# Redesigning a minibinder against a bacterial Pleckstrin homology domain protein

The starting design was a 74-residue minibinder with two helices and a short tail, modelled against a bacterial Pleckstrin homology domain-containing protein from Branchiibius.

Target sequence: MPEVTVADDELHVALNHREHLLTLTSTFEVPLSAVADARVFEEGQPLPWWRVGTHFPGVFRAGRFRGDGLRYFIFHRSGRPAIDITLTDERFDRLIIDAADPEALVQQLQP

Starting design: DEKEERRRFYEILIKIKKEFNKEMNKLQDLLERLFRQGKISPKEYKELRKLIFKIQFEFFKYMMEFWDYINLDD

A model of the two together, with the target as the first chain:
Amino acid sequence: MPEVTVADDELHVALNHREHLLTLTSTFEVPLSAVADARVFEEGQPLPWWRVGTHFPGVFRAGRFRGDGLRYFIFHRSGRPAIDITLTDERFDRLIIDAADPEALVQQLQP
Amino acid sequence: DEKEERRRFYEILIKIKKEFNKEMNKLQDLLERLFRQGKISPKEYKELRKLIFKIQFEFFKYMMEFWDYINLDD
């Protein structure tokens, strides 16, 4: 799974070669000031349809997705713990990414 | 030398995945358009969508087999 870290007033999303292949997306960063909301991802909410990357309905989403005028980066296997991040004025409007401890990440992203 | 050859194969995999993704998007967009226009039945739509995902799954299996061969993350 991608490595999500907070450092130097930025949120870093690091992807290895396998994850780059699955998502067709390179490692990226956003400023912490762009984070409008961060919460633990709630399983069962509707998620958008695939545009770039890998999508197996009900199982796995990895890549860039679009729905309701929003741009998503998703790396999520159904049922695994994940963080759900809302951004403003960035390449992506929302990030949904598996994480070993999403609660800890939510705390790091609180003002 | 061997590492450089694996990198070249990785670049080929990325290129193939990009082109595959592009063509699958075109196919999915066409399917959605035909369904909205009433030119295919809900049953035909469901069957064609299942076929698209089956093709994507088969591509994924072979792509990951080749990835396991070249594995640049070690």

Both binder helices lay across a site running from the target's short helix around H17–L22 to its W49–P57 loop and strand. Helix 1 supplied hydrogen bonds through Y10, K17, N21 and N25, while helix 2 contributed large hydrophobic residues, including F53, F57, F60 and W67. The tail reached target H17 and R18.

All structures and binding outcomes described here were computed, and none was measured. Each round introduced mutations into the parent sequence, meaning the best design up to that point, and was compared with it. Mutations always refer to the binder.

## Round 1

L13→F + N25→Y + Q28→D + F53→A was predicted to impair binding severely. In the parent sequence, L13 had rested on target L21, N25 had hydrogen-bonded to the backbone of target R51, and Q28 and F53 had flanked target W49. The variant could not be placed reliably on the target, leaving the responsible mutation unidentified, and it was discarded.

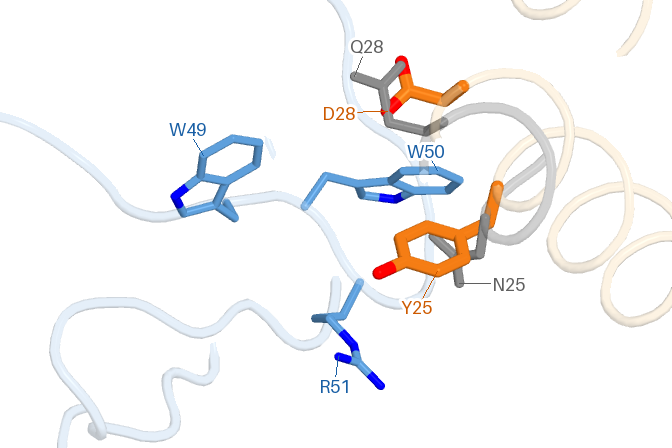
N25→Y + Q28→D beside target W49, W50 and R51, with old side chains in gray, new ones in orange and target residues in blue. Here and below, any dashes link polar atoms that lie close in one sampled model; some don't hold up in repeat predictions, and the text doesn't count them.

## Round 2

With M64→Y + W67→Q + D73→F, predicted affinity fell steeply. These positions in helix 2 and the tail had enclosed target H17 and R18, with W67 also covering target L21. No dependable binding mode emerged. Losing both a broad aromatic surface and the hydrogen bonds of D73 may have loosened this end of the interface.

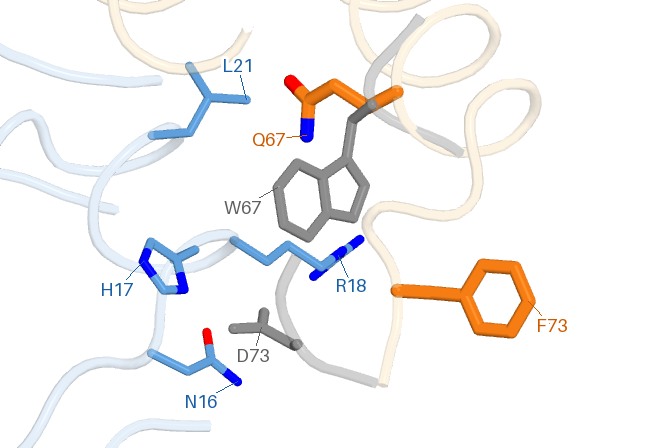
D73→F + W67→Q, overlaid on the earlier design's pose, with target N16, H17, R18 and L21.

## Round 3

N25→A + F60→N was predicted to be damaging. Alanine in helix 1 could not reproduce the hydrogen bond from N25 to the backbone of target R51, and only grazed that residue. In helix 2, N60 still met target T54 and F56 but no longer reached L22. Binder N21 also lost its bond to the target R51 backbone, suggesting a weaker hold on the loop.

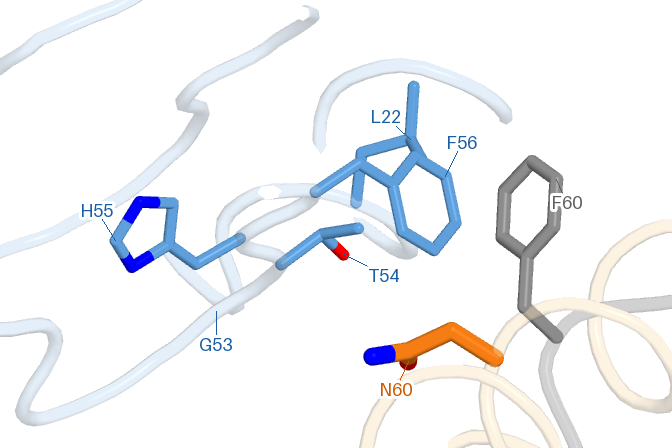
F60→N with target L22, G53, T54, H55 and F56.

## Round 4

A large drop in predicted affinity followed I14→V + K17→A, and the binder's placement became uncertain. I14 had lain against target H20, L21 and L24. K17 had stretched its aliphatic chain over target L21, L22 and L24 and hydrogen-bonded to T54 and the G53 backbone. Alanine can do neither job, which makes it a plausible cause, although the two mutations were not separated.

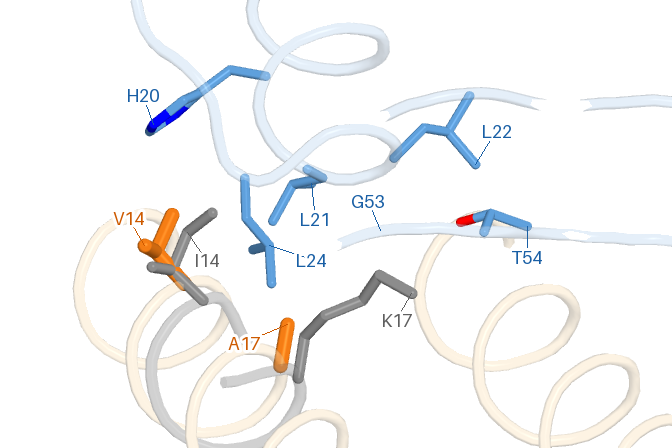
K17→A + I14→V with target H20, L21, L22, L24, G53 and T54.

## Round 5

F53→L + F57→W + D73→N was predicted to impair binding. L53 kept its contact with target P57 but lost W49, while W57 sat on target F56 as phenylalanine had. In the tail, N73 made no lasting contact and binder L72 left target H17. Removing a negative charge near target R18 may have released the tail.

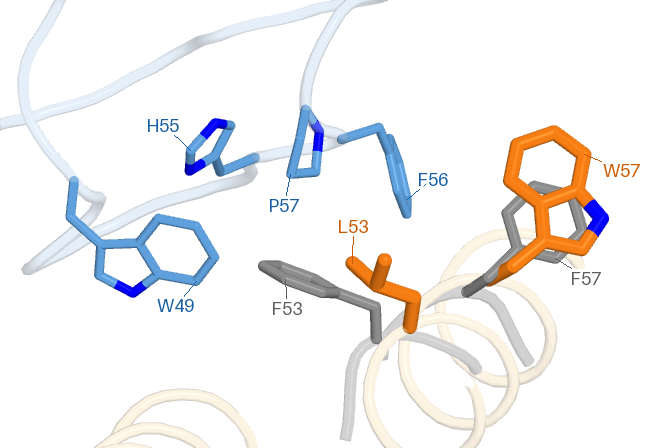
F53→L + F57→W with target W49, H55, F56 and P57.

## Round 6

Q28→D was predicted to improve binding and entered the parent sequence. Glutamine had lain against target W49, whereas aspartate only brushed W49 and R51, and binder F53 shifted from target W49 to F56. The contacts do not clearly explain the gain, but a negative charge near target R51 may have been favorable. The result also suggested that this mutation was not the sole cause of the loss in round 1.

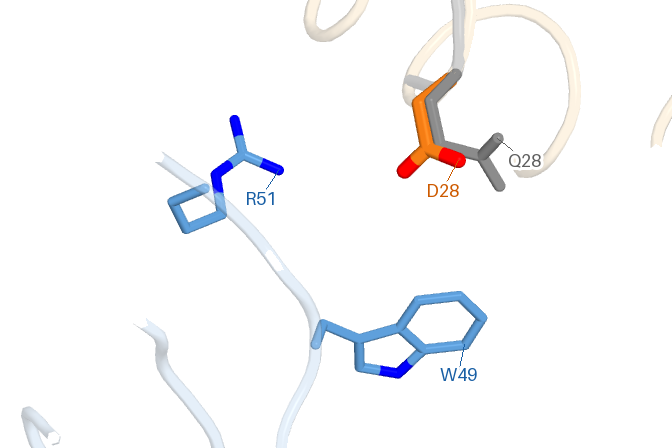
Q28→D with target W49 and R51.

## Round 7

Predicted affinity fell with N21→Q + N25→A + Y45→F + Q56→M. The longer Q21 preserved the hydrogen bonds to the backbone of target R51 and G53 but lost L24. A25 gave up target R51, and the salt bridge from binder D29 to that arginine disappeared. M56 settled on target W50, and position 45 stayed outside the interface. As in round 3, alanine at 25 coincided with a poorer grip on target R51.

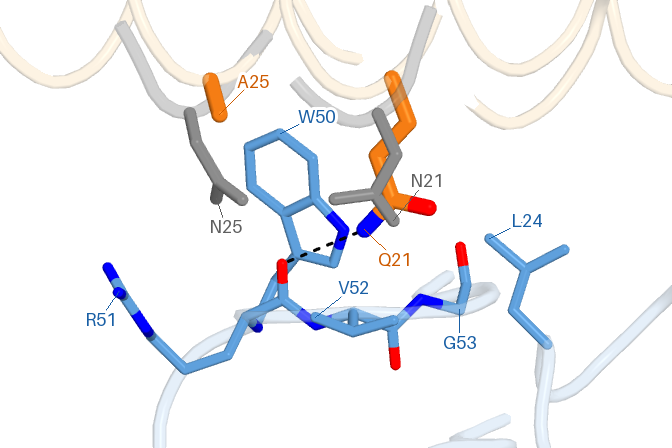
N21→Q + N25→A with target L24, W50, R51, V52 and G53.

## Round 8

N21→L + D29→G + F53→I + D73→E was predicted to be highly damaging, and no reliable complex was obtained. Leucine cannot make the side-chain hydrogen bonds that N21 had formed with the target backbone. Glycine removed the charge that paired with target R51 and may also have destabilized helix 1. Changes beside target F56 and P57 and in the tail could have contributed too.

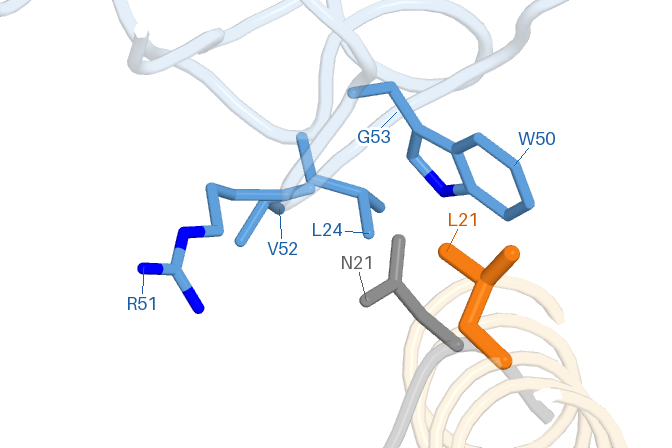
N21→L with target L24, W50, R51, V52 and G53.

## Round 9

For L13→K + R49→Q + M64→F, predicted affinity fell sharply and the binding mode was unresolved. L13 had touched target L21, M64 had lain along target R18, and R49 had only skimmed target W49. Placing a charge against a leucine, or replacing flexible methionine with a rigid ring, could each have been costly.

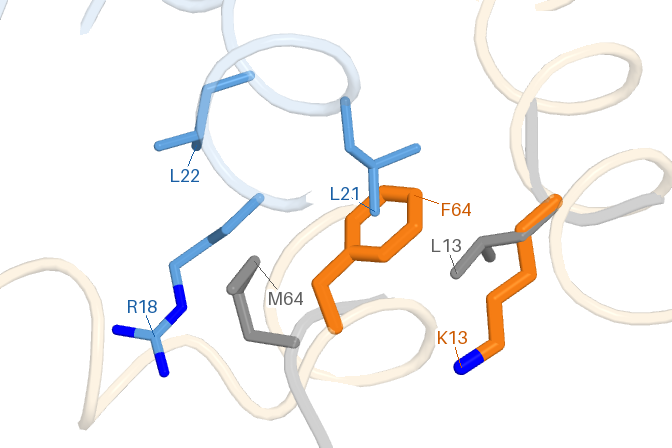
M64→F + L13→K with target R18, L21 and L22.

## Round 10

K17→R + R49→I + M63→Q + M64→W was predicted to impair binding greatly. R17 retained the hydrogen bonds of lysine but no longer packed against target L22 and G53. Q63 largely withdrew from target L21, and W64 made no stable contact. Although I49 gained a hold on target W49, poorer packing around the target's short helix probably outweighed it.

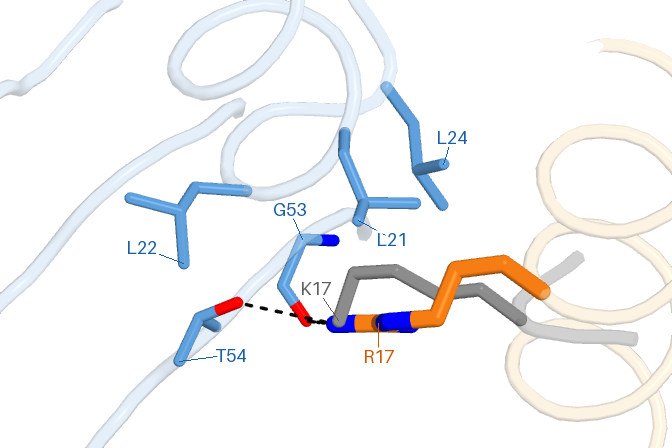
K17→R with target L21, L22, L24, G53 and T54.

## Round 11

R7→M + W67→Y was predicted to be advantageous, and both mutations were retained. Y67 covered target H17, R18 and L21 as tryptophan had, and added a hydrogen bond to the R18 backbone. Binder D68 formed a salt bridge with the same arginine, while D73 lost its bonds to target H17. M7 made only a glancing contact with target H17. Tyrosine's combination of ring and hydroxyl is an attractive explanation, though it was not tested alone.

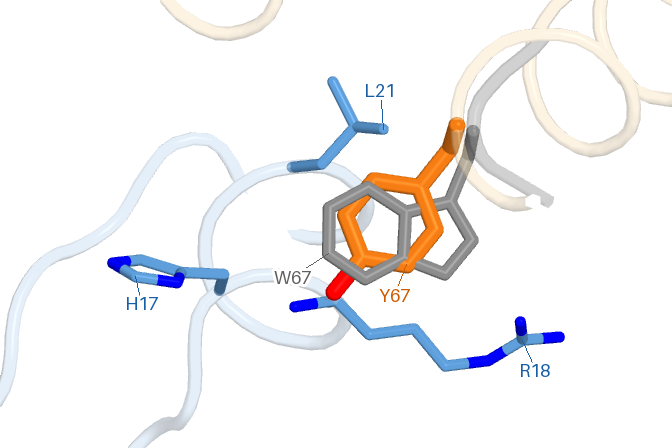
W67→Y with target H17, R18 and L21.

## Round 12

Predicted affinity rose with N25→I + F53→L + F60→H, which gave the next parent sequence. I25 lay against target W50 and R51, exchanging a hydrogen bond for nonpolar contact. Together with the alanine variants, this suggested that side-chain bulk mattered more here than that bond. L53 stayed on target F56, and H60 kept F56 while releasing L22 and T54. Binder M64 gained target L21, and K17 lost its bond to target G53. No single mutation could be credited.

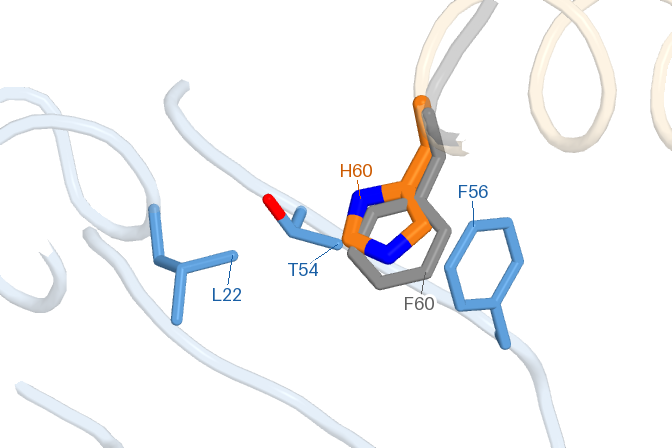
F60→H with target L22, T54 and F56.

## Round 13

Y10→D + K17→Y + E32→P + D68→E brought a large fall in predicted affinity, with no trustworthy placement of the binder. Y10 had hydrogen-bonded to target H20 and the H17 backbone, K17 to target T54, and D68 had paired with target R18. Proline at the peripheral position 32 may additionally have distorted helix 1. Too much changed at once to assign a cause.

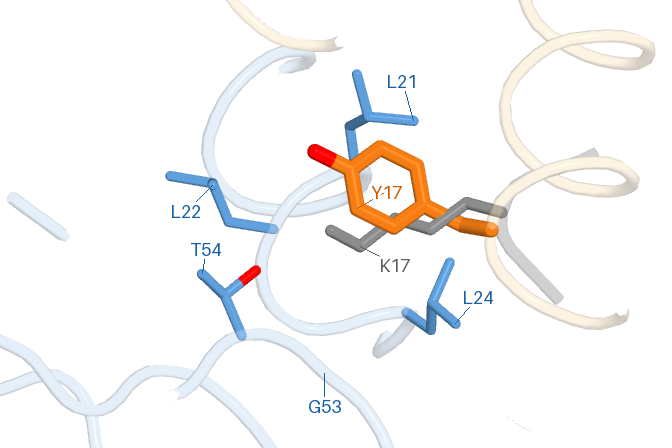
K17→Y with target L21, L22, L24, G53 and T54.

## Round 14

L13→I + K17→E + R49→Y was predicted to be severely damaging, and again the complex was poorly defined. L13 had contacted target L21, and R49 had lain at the edge of target W49. Glutamate at 17 reversed the charge and shortened the chain that had spanned the target's leucines. It probably could not donate the hydrogen bond to target T54 either.

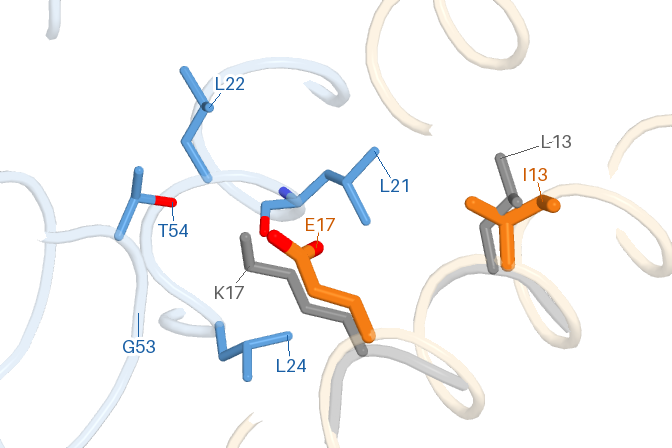
K17→E + L13→I, overlaid on the earlier design's pose, with target L21, L22, L24, G53 and T54.

## Round 15

I14→M + Q56→D + F57→L + L72→F was predicted to impair binding. M14, L57 and F72 kept the partners of the residues they replaced, and D56 lost a faint contact with target W50. Elsewhere, hydrogen bonds were gained, but packing was lost between binder L13 and target L21, binder N21 and target W50, and binder Y67 and target H17. These mixed changes offered no clear explanation.

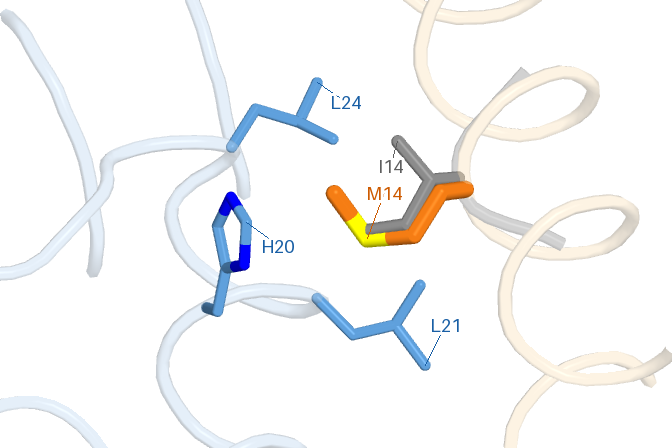
I14→M with target H20, L21 and L24.

## Round 16

K3→R + I14→V + Q56→M + M63→L was predicted to improve binding, and all four mutations were carried forward. M56 packed against target W50, which glutamine had scarcely reached, and its flexible nonpolar chain should suit an indole face. V14 kept target H20 and L21 but released L24, L63 remained on target L21, and R3 lay outside the interface. Binder K17 gained hydrogen bonds to the backbone of target L21 and L22. Since I14→V and Q56→M had both appeared in rejected variants, their value seemed to depend on the accompanying residues.

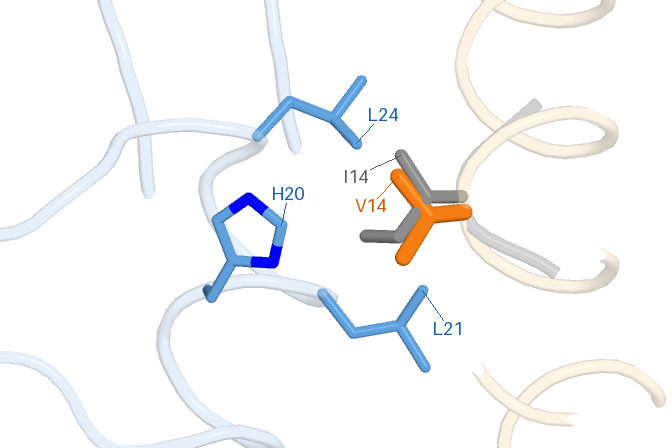
I14→V with target H20, L21 and L24.

## Round 17

With V14→A + R49→E, predicted affinity fell a long way and no convincing binding mode remained. Alanine may have been too small to fill the space against target H20 and L21. Glutamate replaced an arginine that had rested on target W49, where a positive charge can interact favorably with the ring. Either change could have been responsible.

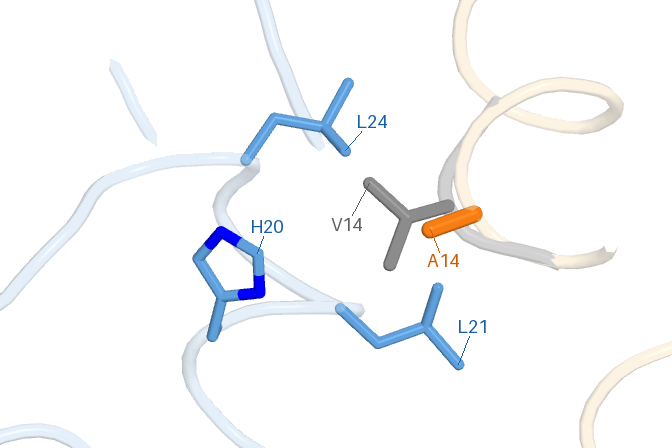
V14→A, overlaid on the earlier design's pose, with target H20, L21 and L24.

## Round 18

Y10→H + D28→F + L53→A + M56→G was predicted to weaken binding substantially. H10 kept the hydrogen bond to target H20 but lost the bond to the H17 backbone and the contact with L21. F28 stayed on target W50 without aspartate's hydrogen bond to W49. Neither A53 nor G56 held on to the target, so both tryptophans lost nonpolar cover, a likely contributor to the decline.

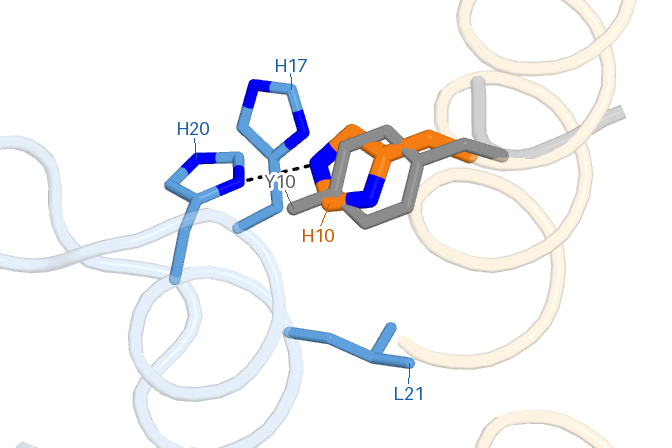
Y10→H with target H17, H20 and L21.

## Round 19

I12→E was predicted to be strongly damaging. Neither residue made a lasting contact with the target, although binder D28 lost its packing on target W50 and binder M64 lost target L22. The interface changes hardly account for so large an effect. Isoleucine may have supported the binder's own fold in a way that a charged residue could not.

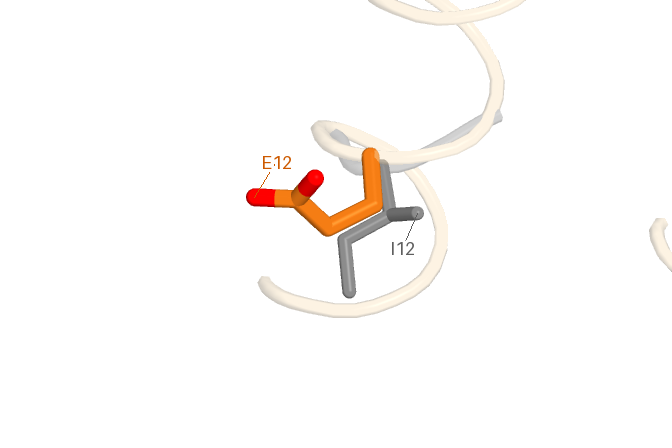
I12→E, with no target residue near enough to be drawn.

## The final design and what the target favors

The best design was the parent sequence established in round 16.

Final design: DEREERMRFYEILVKIKKEFNKEMIKLDDLLERLFRQGKISPKEYKELRKLILKIMFEFHKYLMEFYDYINLDD

It carried K3→R + R7→M + I14→V + N25→I + Q28→D + F53→L + Q56→M + F60→H + M63→L + W67→Y. Its predicted binding was far better than that of the starting design, and its interface was modelled with confidence.

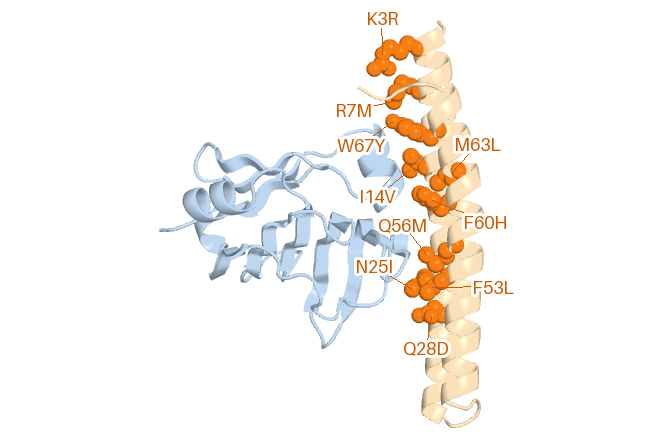
The final complex, with the target in pale blue, the binder in pale orange and side chains that differ from the start as orange spheres.

Around the target's short helix, the predictions favored hydrogen-bonding aromatics at binder positions 10 and 67, with nonpolar residues at 14, 63 and 64 covering target L21. Acidic D68 and D73 paired with target R18. In the center, they favored lysine at binder position 17 and asparagine at 21, both bonding to the target backbone. Every variant that replaced either fared worse, though always alongside other mutations.

Around target W49 and W50, the predictions favored substantial aliphatic side chains at binder positions 24, 25, 52, 53 and 56, with arginine at 49. Aspartates at 28 and 29 engaged target W49 and R51 respectively, and Q28→D was the only predicted gain isolated to one mutation. The rings of binder F57 and H60 covered target F56.

The predictions argued against trimming interface residues to alanine or glycine, replacing binder L13 or R49, and putting large rings at position 64, although this evidence came from combined mutations. They also argued against glutamate at binder position 12, even though it lay away from the target.